The target is a HAD family phosphatase from the bacterium Dielma fastidiosa, and the sequence shown may be only one domain of it. Enzymes of this family typically remove phosphate groups with the help of a catalytic aspartate. The binder is a 63-residue minibinder built from short helices.

Target sequence: MKSFPTDQIKLAVFDIDDTLLPRGRFALSSPTKKAIHQLHENGIITIPATGRGSYNTPAQIIDVLKPPFLITINGHIILKQNEIIKSAPIDRQVISELYAFCFSHHLSLIYKTRDSYQHVLDANIDKSAKLERTAKEIYGCFLIPPPNFSISLLAKQFHSLVFTKGGDGYDVYGCDADKSFGIELVLKQLNLNWENVLCFGDAENDLTMIQKAGLGVAMGNACGSLKAAADVVCGNAEDDGIADFLNQLFSH

Starting binder sequence: SEFEEDYRFLKNRGLALYKLQGFAVSSMRENGVSEELVRKFFSSDASDADEVLEAYREIMAAR

Modelled complex:
């Protein structure tokens, strides 16, 4: 196990789903809440970094973490004190081309807007009429491929997009807007650097932040590539792995 | 309702539970559901897609 001086930790960054919240949960466990309070007692700022929009982030995450910053939609939108300080929609031409690809290959497509998730394509059935009339900016997508679809077809055509597997589909975001770039903006605001960062994650969209953090922690339920890149692997989210790790790290 | 048809379709396609929750919350907000009721939705015991849809229905009926 890597020896890490805990007095260097000034910022703790948490993925939400399958990290802070076990699958199917909206609420933090009591041990996790206590561990977060311990971080605050040590002067450590806690923030989420999530693929979710702010509009569907459970209120308890905000109430417990008390975050001065939210990194949302994989870094496409960043809030400071409930005000947007970064808004980076995906290029409209790229979105149009992605839609056409998904239509022709029978993928289902959900857009993430500033304030909503919008189901726009159900295989080759167009559902986008409401969204088209509003001319909303698109910050990310979920896509659901048909059986036996190869994601490499999308990766070959859409070099500016990242496709990360989640469940039976993919979370889609711009390659220039990942969670680590969101954290860099926060670090500048706080006059901190990556050596001050403790972070927790479980999936491929957490890889860059885990690699850059002074102490990167993969959940026990994390994918293999994240565990290989992390400094430490803690317990499963459903077994309060964050709480157990933090109790040991800041022991007694 | 149009939302419920979409929800069930996305569920049957295997959309992850937290994404279905987000889709439900987006529908609530588009229909003018108060922040107080959205917080109540997040406080529900729902642990699968059918329970999420039932929680959604309860919130929509209460608005």
């Amino acid at each position: 196990m890597k020896s890490f001086p805990t007095d260097q930790i000034k910022l703790a960054v948490f993925d939400i789903d399958d990290t802070l919240l076990p699958r199917g949960r909206f609420a933090l466990s009591s041990p996790t809440k206590k561990a977060i309070h311990q971080l605050h007692e040590n002067g450590i700022i806690t923030i989420p970094a999530t693929g979710r929009g702010s509009y569907n982030t459970p209120a308890q995450i905000i109430d417990v973490l008390k975050p001065p910053f939210l990194i949302t939609i994989n870094g496409h939108i960043i809030l400071k004190q409930n005000e947007i300080i970064k808004s980076a929609p995906i290029d409209r031409q790229v979105i149009s081309e992605l839609y056409a690809f998904c239509f022709s290959h029978h993928l289902s497509l959900i857009y993430k807007t500033r304030d909503s998730y919008q189901h726009v394509l159900d295989a080759n059935i167009d559902k986008s009429a409401k969204l088209e009339r509003t001319a909303k900016e698109i910050y990310g997508c979920f896509l659901i491929p048909p059986p036996n679809f190869s994601i490499s077809l999308l990766a070959k055509q859409f070099h500016s997009l990242v496709f990360t597997k989640g469940g039976d589909g993919y979370d889609v975001y711009g390659c220039d807007a990942d969670k680590s770039f969101g954290i860099e903006l926060v670090l500048k605001q706080l006059n901190l650097n990556w050596e001050n960062v403790l972070c927790f994650g479980d999936a491929e969209n957490d890889l860059t932040m885990i690699q850059k953090a002074g102490l990167g922690v993969a959940m026990g339920n994390a994918c293999g590539s994240l565990k290989a890149a992390a400094d430490v692997v803690c317990g499963n989210a459903e077994d309060d792995g964050i709480a157990d790790f933090l109790n040991q790290l800041f022991s007694h | 309702s149009e939302f419920e048809e979409d929800y069930r379709f996305l569920k049957n396609r295997g959309l992850a539970l937290y994404k279905l929750q987000g889709f439900a919350v987006s529908s609530m907000r588009e229909n003018g559901v108060s922040e107080e009721l959205v917080r109540k939705f997040f406080s529900s015991d729902a642990s699968d897609a059918d329970e999420v849809l039932e929680a959604y229905r309860e919130i929509m009926a209460a608005r």

The site on the target is mixed in character. Acidic residues (Asp17, Asp63, Asp122) and polar ones (Asn56, Ser116, Gln118) surround nonpolar and aromatic patches formed by Phe26, Ile110, Tyr117, Phe142 and Ile144. In the starting design, helix 1 of the binder set Leu10 against Ile110 and His119 of the target, and Arg13 against Ile144. Helix 2 supplied the most contacts, among them Ser26, Arg29 and Glu30, while helix 3 added Phe42 and a salt bridge from Arg39 to the target's Asp63. Everything said here about structure and binding was computed, not measured. Substitutions were tried one step at a time, each on the best design so far, called the template.

The first step was Ser26→Leu, in the middle of helix 2. After Ser26→Leu, the binder was predicted to show a large loss in affinity relative to the template, which stayed as it was. Ser26 had sat against the target's Ser116 and hydrogen-bonded to the backbone of Tyr117. The modelling found no reliable placement for Leu26. A likely reason is that leucine is bulkier and its side chain cannot hydrogen-bond.

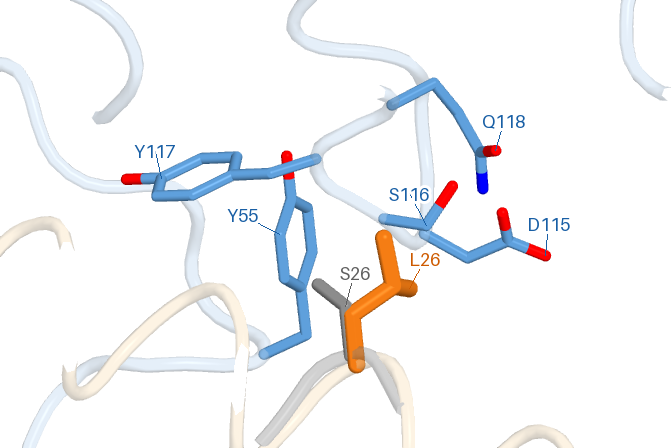
Ser26→Leu, laid onto the earlier design's pose, with target residues Tyr55, Asp115, Ser116, Tyr117 and Gln118; the old side chain is gray, the new one orange and the target's residues blue. Throughout, dashed lines are the polar contacts of just the one model drawn; the text goes by what most predictions agree on, which may be fewer bonds.

The next step, also in helix 2, was Phe23→Ser. The interaction made by the Phe23→Ser variant was predicted to lose a great deal of strength against the template, so Phe23 was kept. Its ring had rested on the target's His119, and no dependable pose emerged for the serine. Serine is probably too small and too polar to replace an aromatic contact.

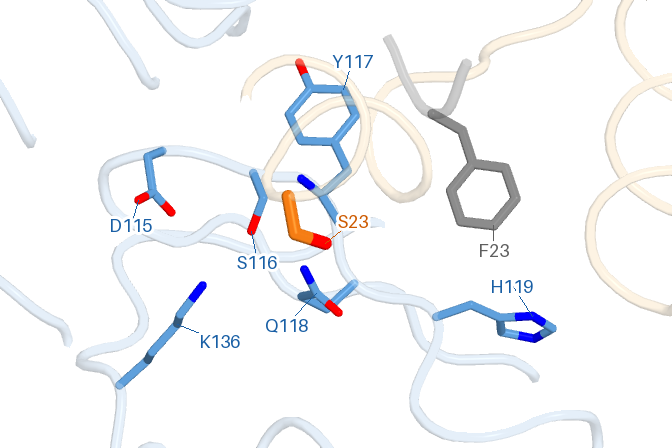
Phe23→Ser, laid onto the earlier design's pose, with target residues Asp115, Ser116, Tyr117, Gln118, His119 and Lys136.

Tyr18→Trp came next, near the start of helix 2. For binding to the target, Tyr18→Trp was predicted to be harmful, and it was not carried forward. Tyr18 had touched the target's Asp17 and Arg52. Trp18 kept both neighbors and added Phe142, while the binder's Phe9 picked up His119. The contacts therefore do not explain the loss.

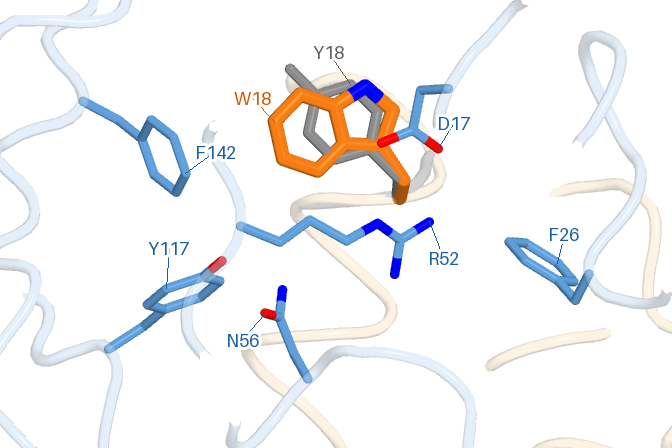
Tyr18→Trp, with target residues Asp17, Phe26, Arg52, Asn56, Tyr117 and Phe142.

The following step changed two neighbors in helix 2, Arg29→Asn + Glu30→Ser. Should the pair be adopted, the target would, by prediction, be held far more weakly; the template did not change. Arg29 had hydrogen-bonded to the backbone of the target's Tyr55 and lain against that residue, and Glu30 had hydrogen-bonded to Gln118. Neither replacement could be placed with confidence. Both are shorter and uncharged, which may have cost the helix its reach, though the pair cannot be separated.

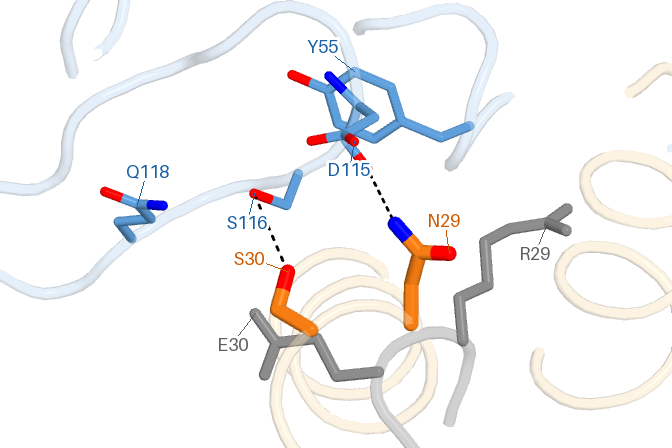
Arg29→Asn + Glu30→Ser, with target residues Tyr55, Asp115, Ser116 and Gln118.

Asp6→Ser + Tyr18→Asn then paired a position in helix 1 with one already visited in helix 2. In terms of binding the target, the pair presumably made the binder superior to the template, and both substitutions were carried forward. Asp6 gave up a salt bridge with the target's Lys127, but Ser6 hydrogen-bonded to His119 and sat against it. Asn18 let go of Arg52 and gained a hydrogen bond to Asp17. Small polar side chains appear to suit these spots, although the gain belongs to the pair and not to either one.

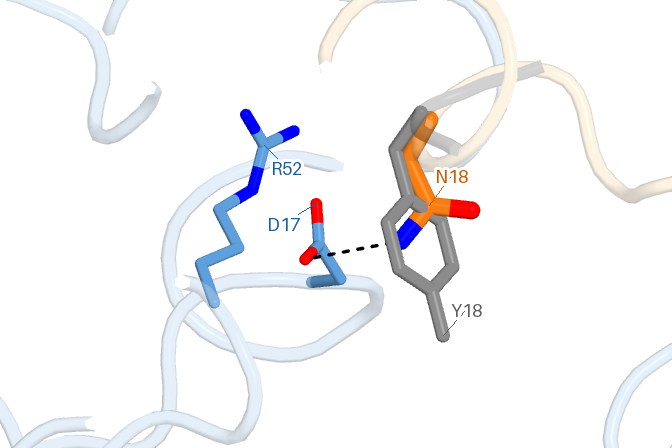
Tyr18→Asn, with target residues Asp17 and Arg52.

Arg29→Glu returned to helix 2. After Arg29→Glu, the binder was predicted to show a large loss in affinity relative to the template, and Arg29 stayed. The arginine's hydrogen bond to the backbone of Tyr55 disappeared, and Glu29 made only marginal contact with Tyr55 and Asp115 of the target. Farther away, Ser6 lost its hydrogen bond to His119. Placing a negative charge near Asp115 was probably unfavorable.

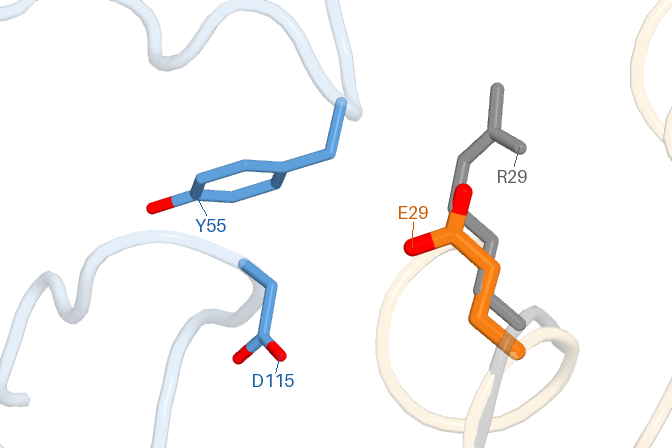
Arg29→Glu, with target residues Tyr55 and Asp115.

The next step combined Ser6→Asp + Arg13→Asn + Asn18→Tyr, restoring the starting residues at positions 6 and 18 and altering Arg13 in helix 1. The interaction made by this variant was predicted to lose a great deal of strength against the template, and none of the three was kept. Ser6 had been bonded to His119, Asn18 to Asp17, and Arg13 had lain along Ile144; no trustworthy pose was found for any replacement. Asparagine is shorter than arginine and carries no charge, which may have contributed, but the three changes cannot be told apart.

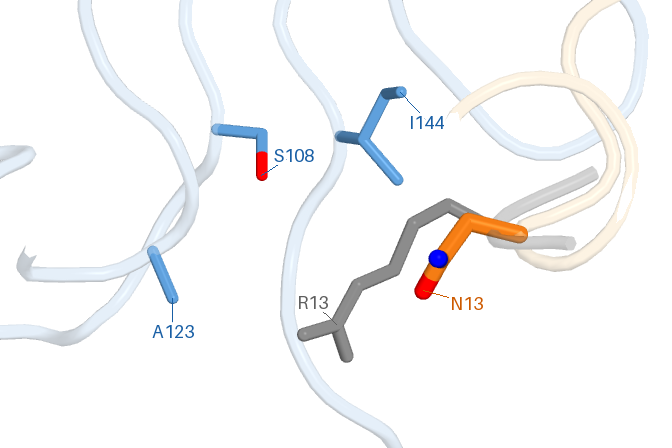
Arg13→Asn, with target residues Ser108, Ala123 and Ile144.

Leu15→Lys altered the loop between helices 1 and 2. For binding to the target, Leu15→Lys was predicted to be severely harmful, and the leucine remained. Leu15 had packed against the target's Ile110 and Ile144, whereas Lys15 had no reliable position. A charged side chain is a poor match for two isoleucines, which probably accounts for the result.

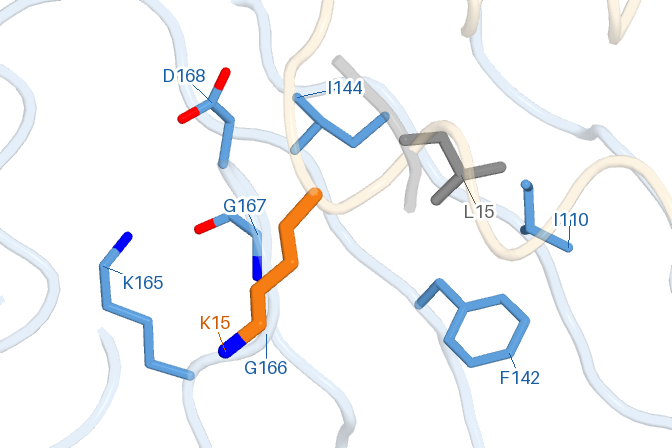
Leu15→Lys, laid onto the earlier design's pose, with target residues Ile110, Phe142, Ile144, Lys165, Gly166, Gly167 and Asp168.

Leu10→Asn + Phe42→Val + Ala46→Ile touched helix 1, helix 3 and the loop after helix 3. Should all three be adopted, the target would, by prediction, be held far more weakly, and the template was left alone. Leu10 had covered Ile110 and His119, Phe42 had rested on Asn56, Thr57 and Pro58, and Ala46 had only grazed Gly24 and Phe26. None of the new side chains could be placed confidently. Lost nonpolar surface at positions 10 and 42 is a plausible cause, but the separate contributions are unknown.

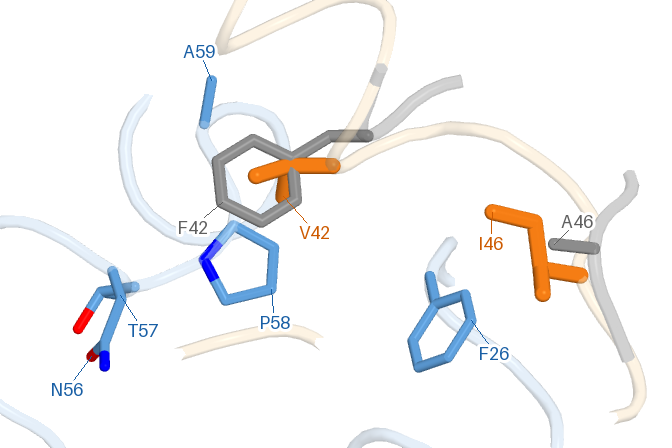
Phe42→Val and Ala46→Ile, laid onto the earlier design's pose, with target residues Phe26, Asn56, Thr57, Pro58 and Ala59.

Asn18→Val + Ala46→Tyr came next. In terms of binding the target, the pair presumably made the binder far inferior to the template, so Asn18 and Ala46 stayed. Asn18 had hydrogen-bonded to Asp17, which valine's side chain cannot do, and that may be part of the reason. Tyrosine is also much larger than the alanine it replaced. Neither new residue had a dependable pose.

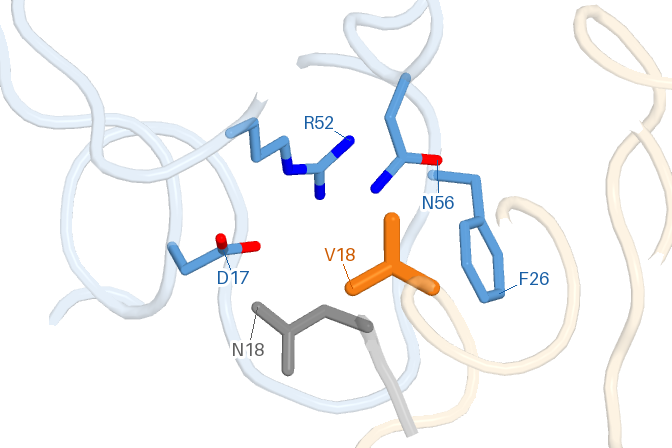
Asn18→Val, with target residues Asp17, Phe26, Arg52 and Asn56.

Leu17→Asp was made at the start of helix 2. After Leu17→Asp, the binder was predicted to show a gain in affinity over the template, and Asp17 of the binder was carried forward. Leu17 had packed against the target's Phe26, a contact that became marginal with the aspartate. Elsewhere, the binder's Phe23 gained Tyr117 and Glu30 gained Ser116, while Phe42 lost Asn56. The benefit may lie in those shifts, since the new side chain itself does little at the interface.

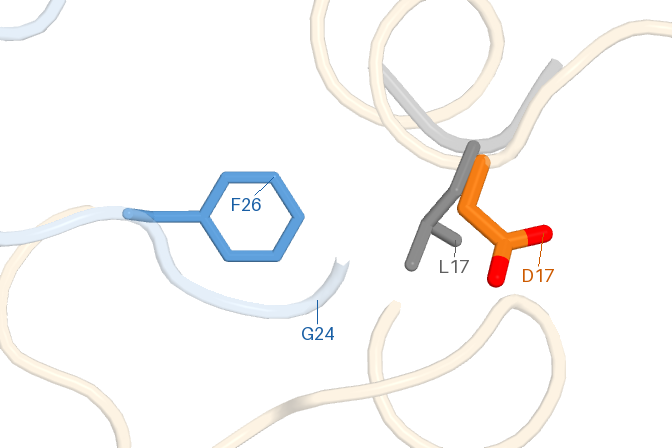
Leu17→Asp, with target residues Gly24 and Phe26.

The next step was Arg13→Met + Asn18→Tyr + Ser26→Met. The interaction made by this variant was predicted to lose a great deal of strength against the template, which was retained. By now Arg13 hydrogen-bonded to the backbone of the target's His106 as well as packing on Ile144. Asn18 still bonded to Asp17, and Ser26 to the backbone of Tyr117. All three replacements lacked a reliable pose. Methionine's side chain offers no comparable hydrogen bonding at positions 13 and 26, a probable but unseparated cause.

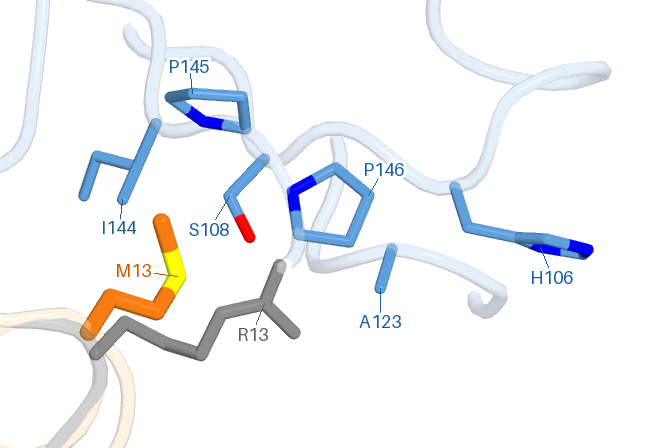
Arg13→Met, laid onto the earlier design's pose, with target residues His106, Ser108, Ala123, Ile144, Pro145 and Pro146.

Lys19→Tyr + Asp45→Glu paired helix 2 with the loop after helix 3. For binding to the target, the pair was predicted to be severely harmful, and neither was kept. Tyr19 still packed on Phe142, as Lys19 had, and position 45 had no steady contact before or after. Leu15 gained Ile110, but Ser6 lost His119 entirely and Phe23 lost Tyr117. Those distant losses may matter, though why they arose is unclear.

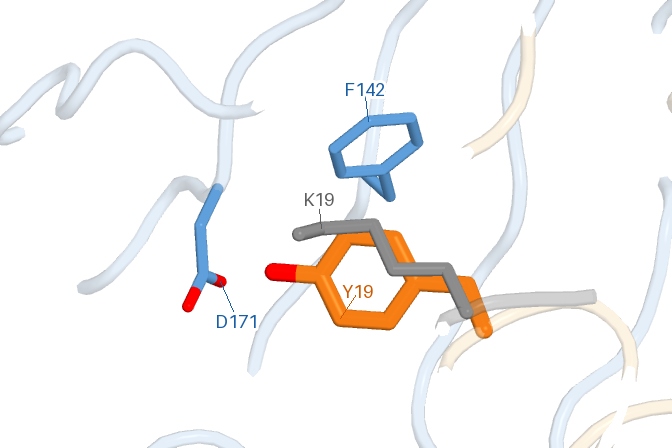
Lys19→Tyr, with target residues Phe142 and Asp171.

Phe9→Ser + Gly22→Ala + Phe23→Tyr changed one residue in helix 1 and two in helix 2. Should the three be adopted, the target would, by prediction, be held more tightly, and all were carried forward. Phe9 had packed on Asp122; Ser9 hydrogen-bonded to it instead, a more natural partnership for an acid. Ala22 kept the backbone hydrogen bond to Asn56 and added packing on Asn56 and Tyr117. Tyr23 stayed on Tyr117 but left His119. Ser6 lost its packing on His119, and Asn18 its hydrogen bond to Asp17. The gain cannot be assigned to any one of the three.

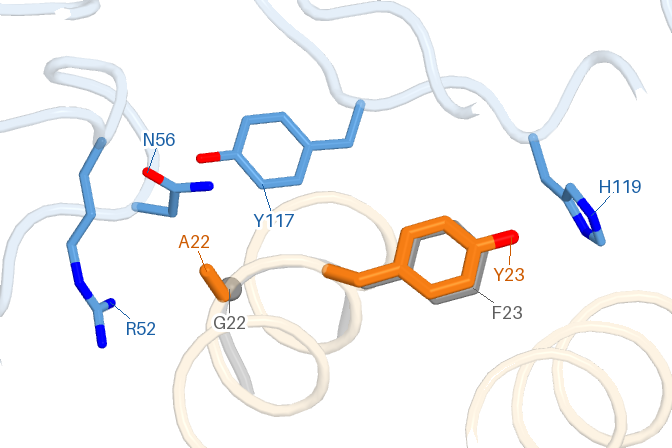
Gly22→Ala and Phe23→Tyr, with target residues Arg52, Asn56, Tyr117 and His119.

Arg13→Lys + Asp45→Glu + Ser47→Met followed. In terms of binding the target, this trio presumably made the binder far inferior to the template, which did not change. Arg13 now hydrogen-bonded to the backbones of His106 and Ile144 and to Ser108, and Ser47 packed on Gly24. No replacement had a trustworthy pose. Lysine keeps the charge but has fewer hydrogen-bonding groups than arginine, which may have counted here.

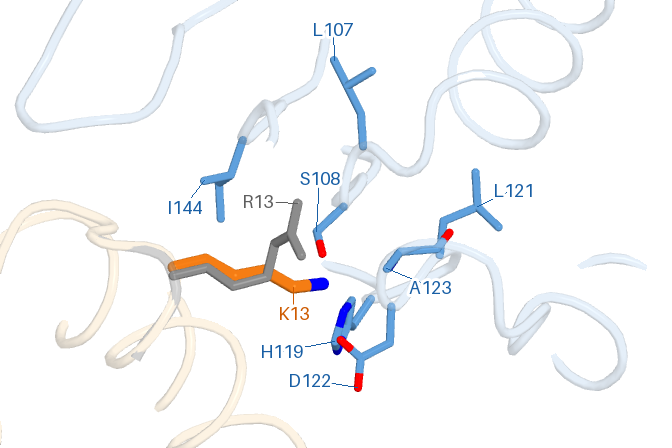
Arg13→Lys, laid onto the earlier design's pose, with target residues Leu107, Ser108, His119, Leu121, Asp122, Ala123 and Ile144.

Arg13→Lys + Tyr23→Leu + Val25→Gln kept the same change at position 13 and added two in helix 2. After these substitutions, the binder was predicted to show a large loss in affinity relative to the template, and none was adopted. Besides the arginine's hydrogen bonds, the change put at risk Tyr23's packing on Tyr117 and Val25's on Asn56. The new side chains could not be placed reliably. Losing an aromatic ring at position 23 may have contributed, but the three effects remain entangled.

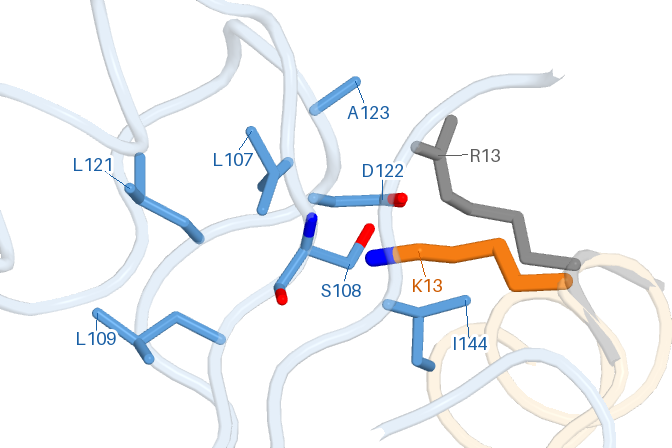
Arg13→Lys, laid onto the earlier design's pose, with target residues Leu107, Ser108, Leu109, Leu121, Asp122, Ala123 and Ile144.

The best design overall was therefore the template that emerged from Phe9→Ser + Gly22→Ala + Phe23→Tyr, which also carried Asp6→Ser, Leu17→Asp and Tyr18→Asn. It was predicted to bind far better than the starting design, with a confidently modelled interface.

Final binder sequence: SEFEESYRSLKNRGLADNKLQAYAVSSMRENGVSEELVRKFFSSDASDADEVLEAYREIMAAR

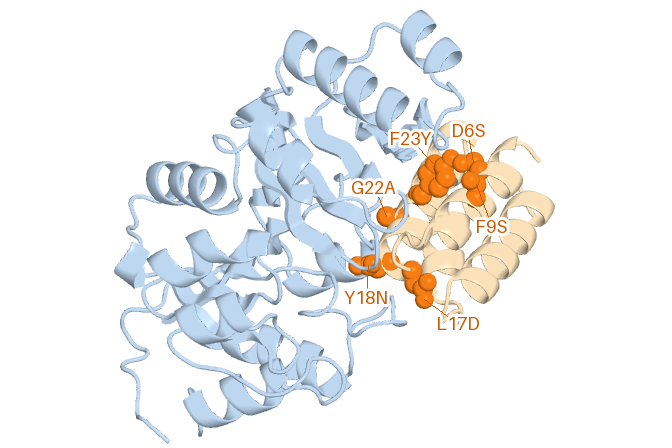
The whole final complex, with the target in pale blue, the binder in pale orange and the side chains that differ from the start as orange spheres.

Taken together, the predictions favor a binder that meets this target with helix 2 at the center and helices 1 and 3 in support. The clearest requirements come from substitutions tested alone. Position 26 wants a small side chain that can hydrogen-bond to the backbone of Tyr117; leucine failed there, and methionine failed in company. Position 29 wants arginine for the backbone of Tyr55, and a negative charge should be avoided. Position 15 wants a nonpolar side chain against Ile144 and Phe142, not a charged one. Position 23 wants an aromatic ring near Tyr117: serine failed alone and leucine in a combination, while tyrosine was accepted as part of a favorable trio. At position 17, aspartate was favored over leucine, though its own contacts do not show why.

Other lessons are less certain because changes came together. Arginine at position 13 looks valuable for its hydrogen bonds around His106, Ser108 and Ile144, since every set that replaced it, even with lysine, was predicted to bind far worse. Serine at positions 6 and 9 and asparagine at 18 belonged to favorable sets, which suggests small polar groups near His119, Asp122 and Asp17. Leu10 and Phe42 are probably best left as nonpolar cover for Ile110 and for Thr57 and Pro58. Bulky residues at position 46 appeared only in unfavorable sets, so caution is sensible there. The salt bridge from Arg39 to Asp63 was present from start to finish but never tested, so its worth remains open.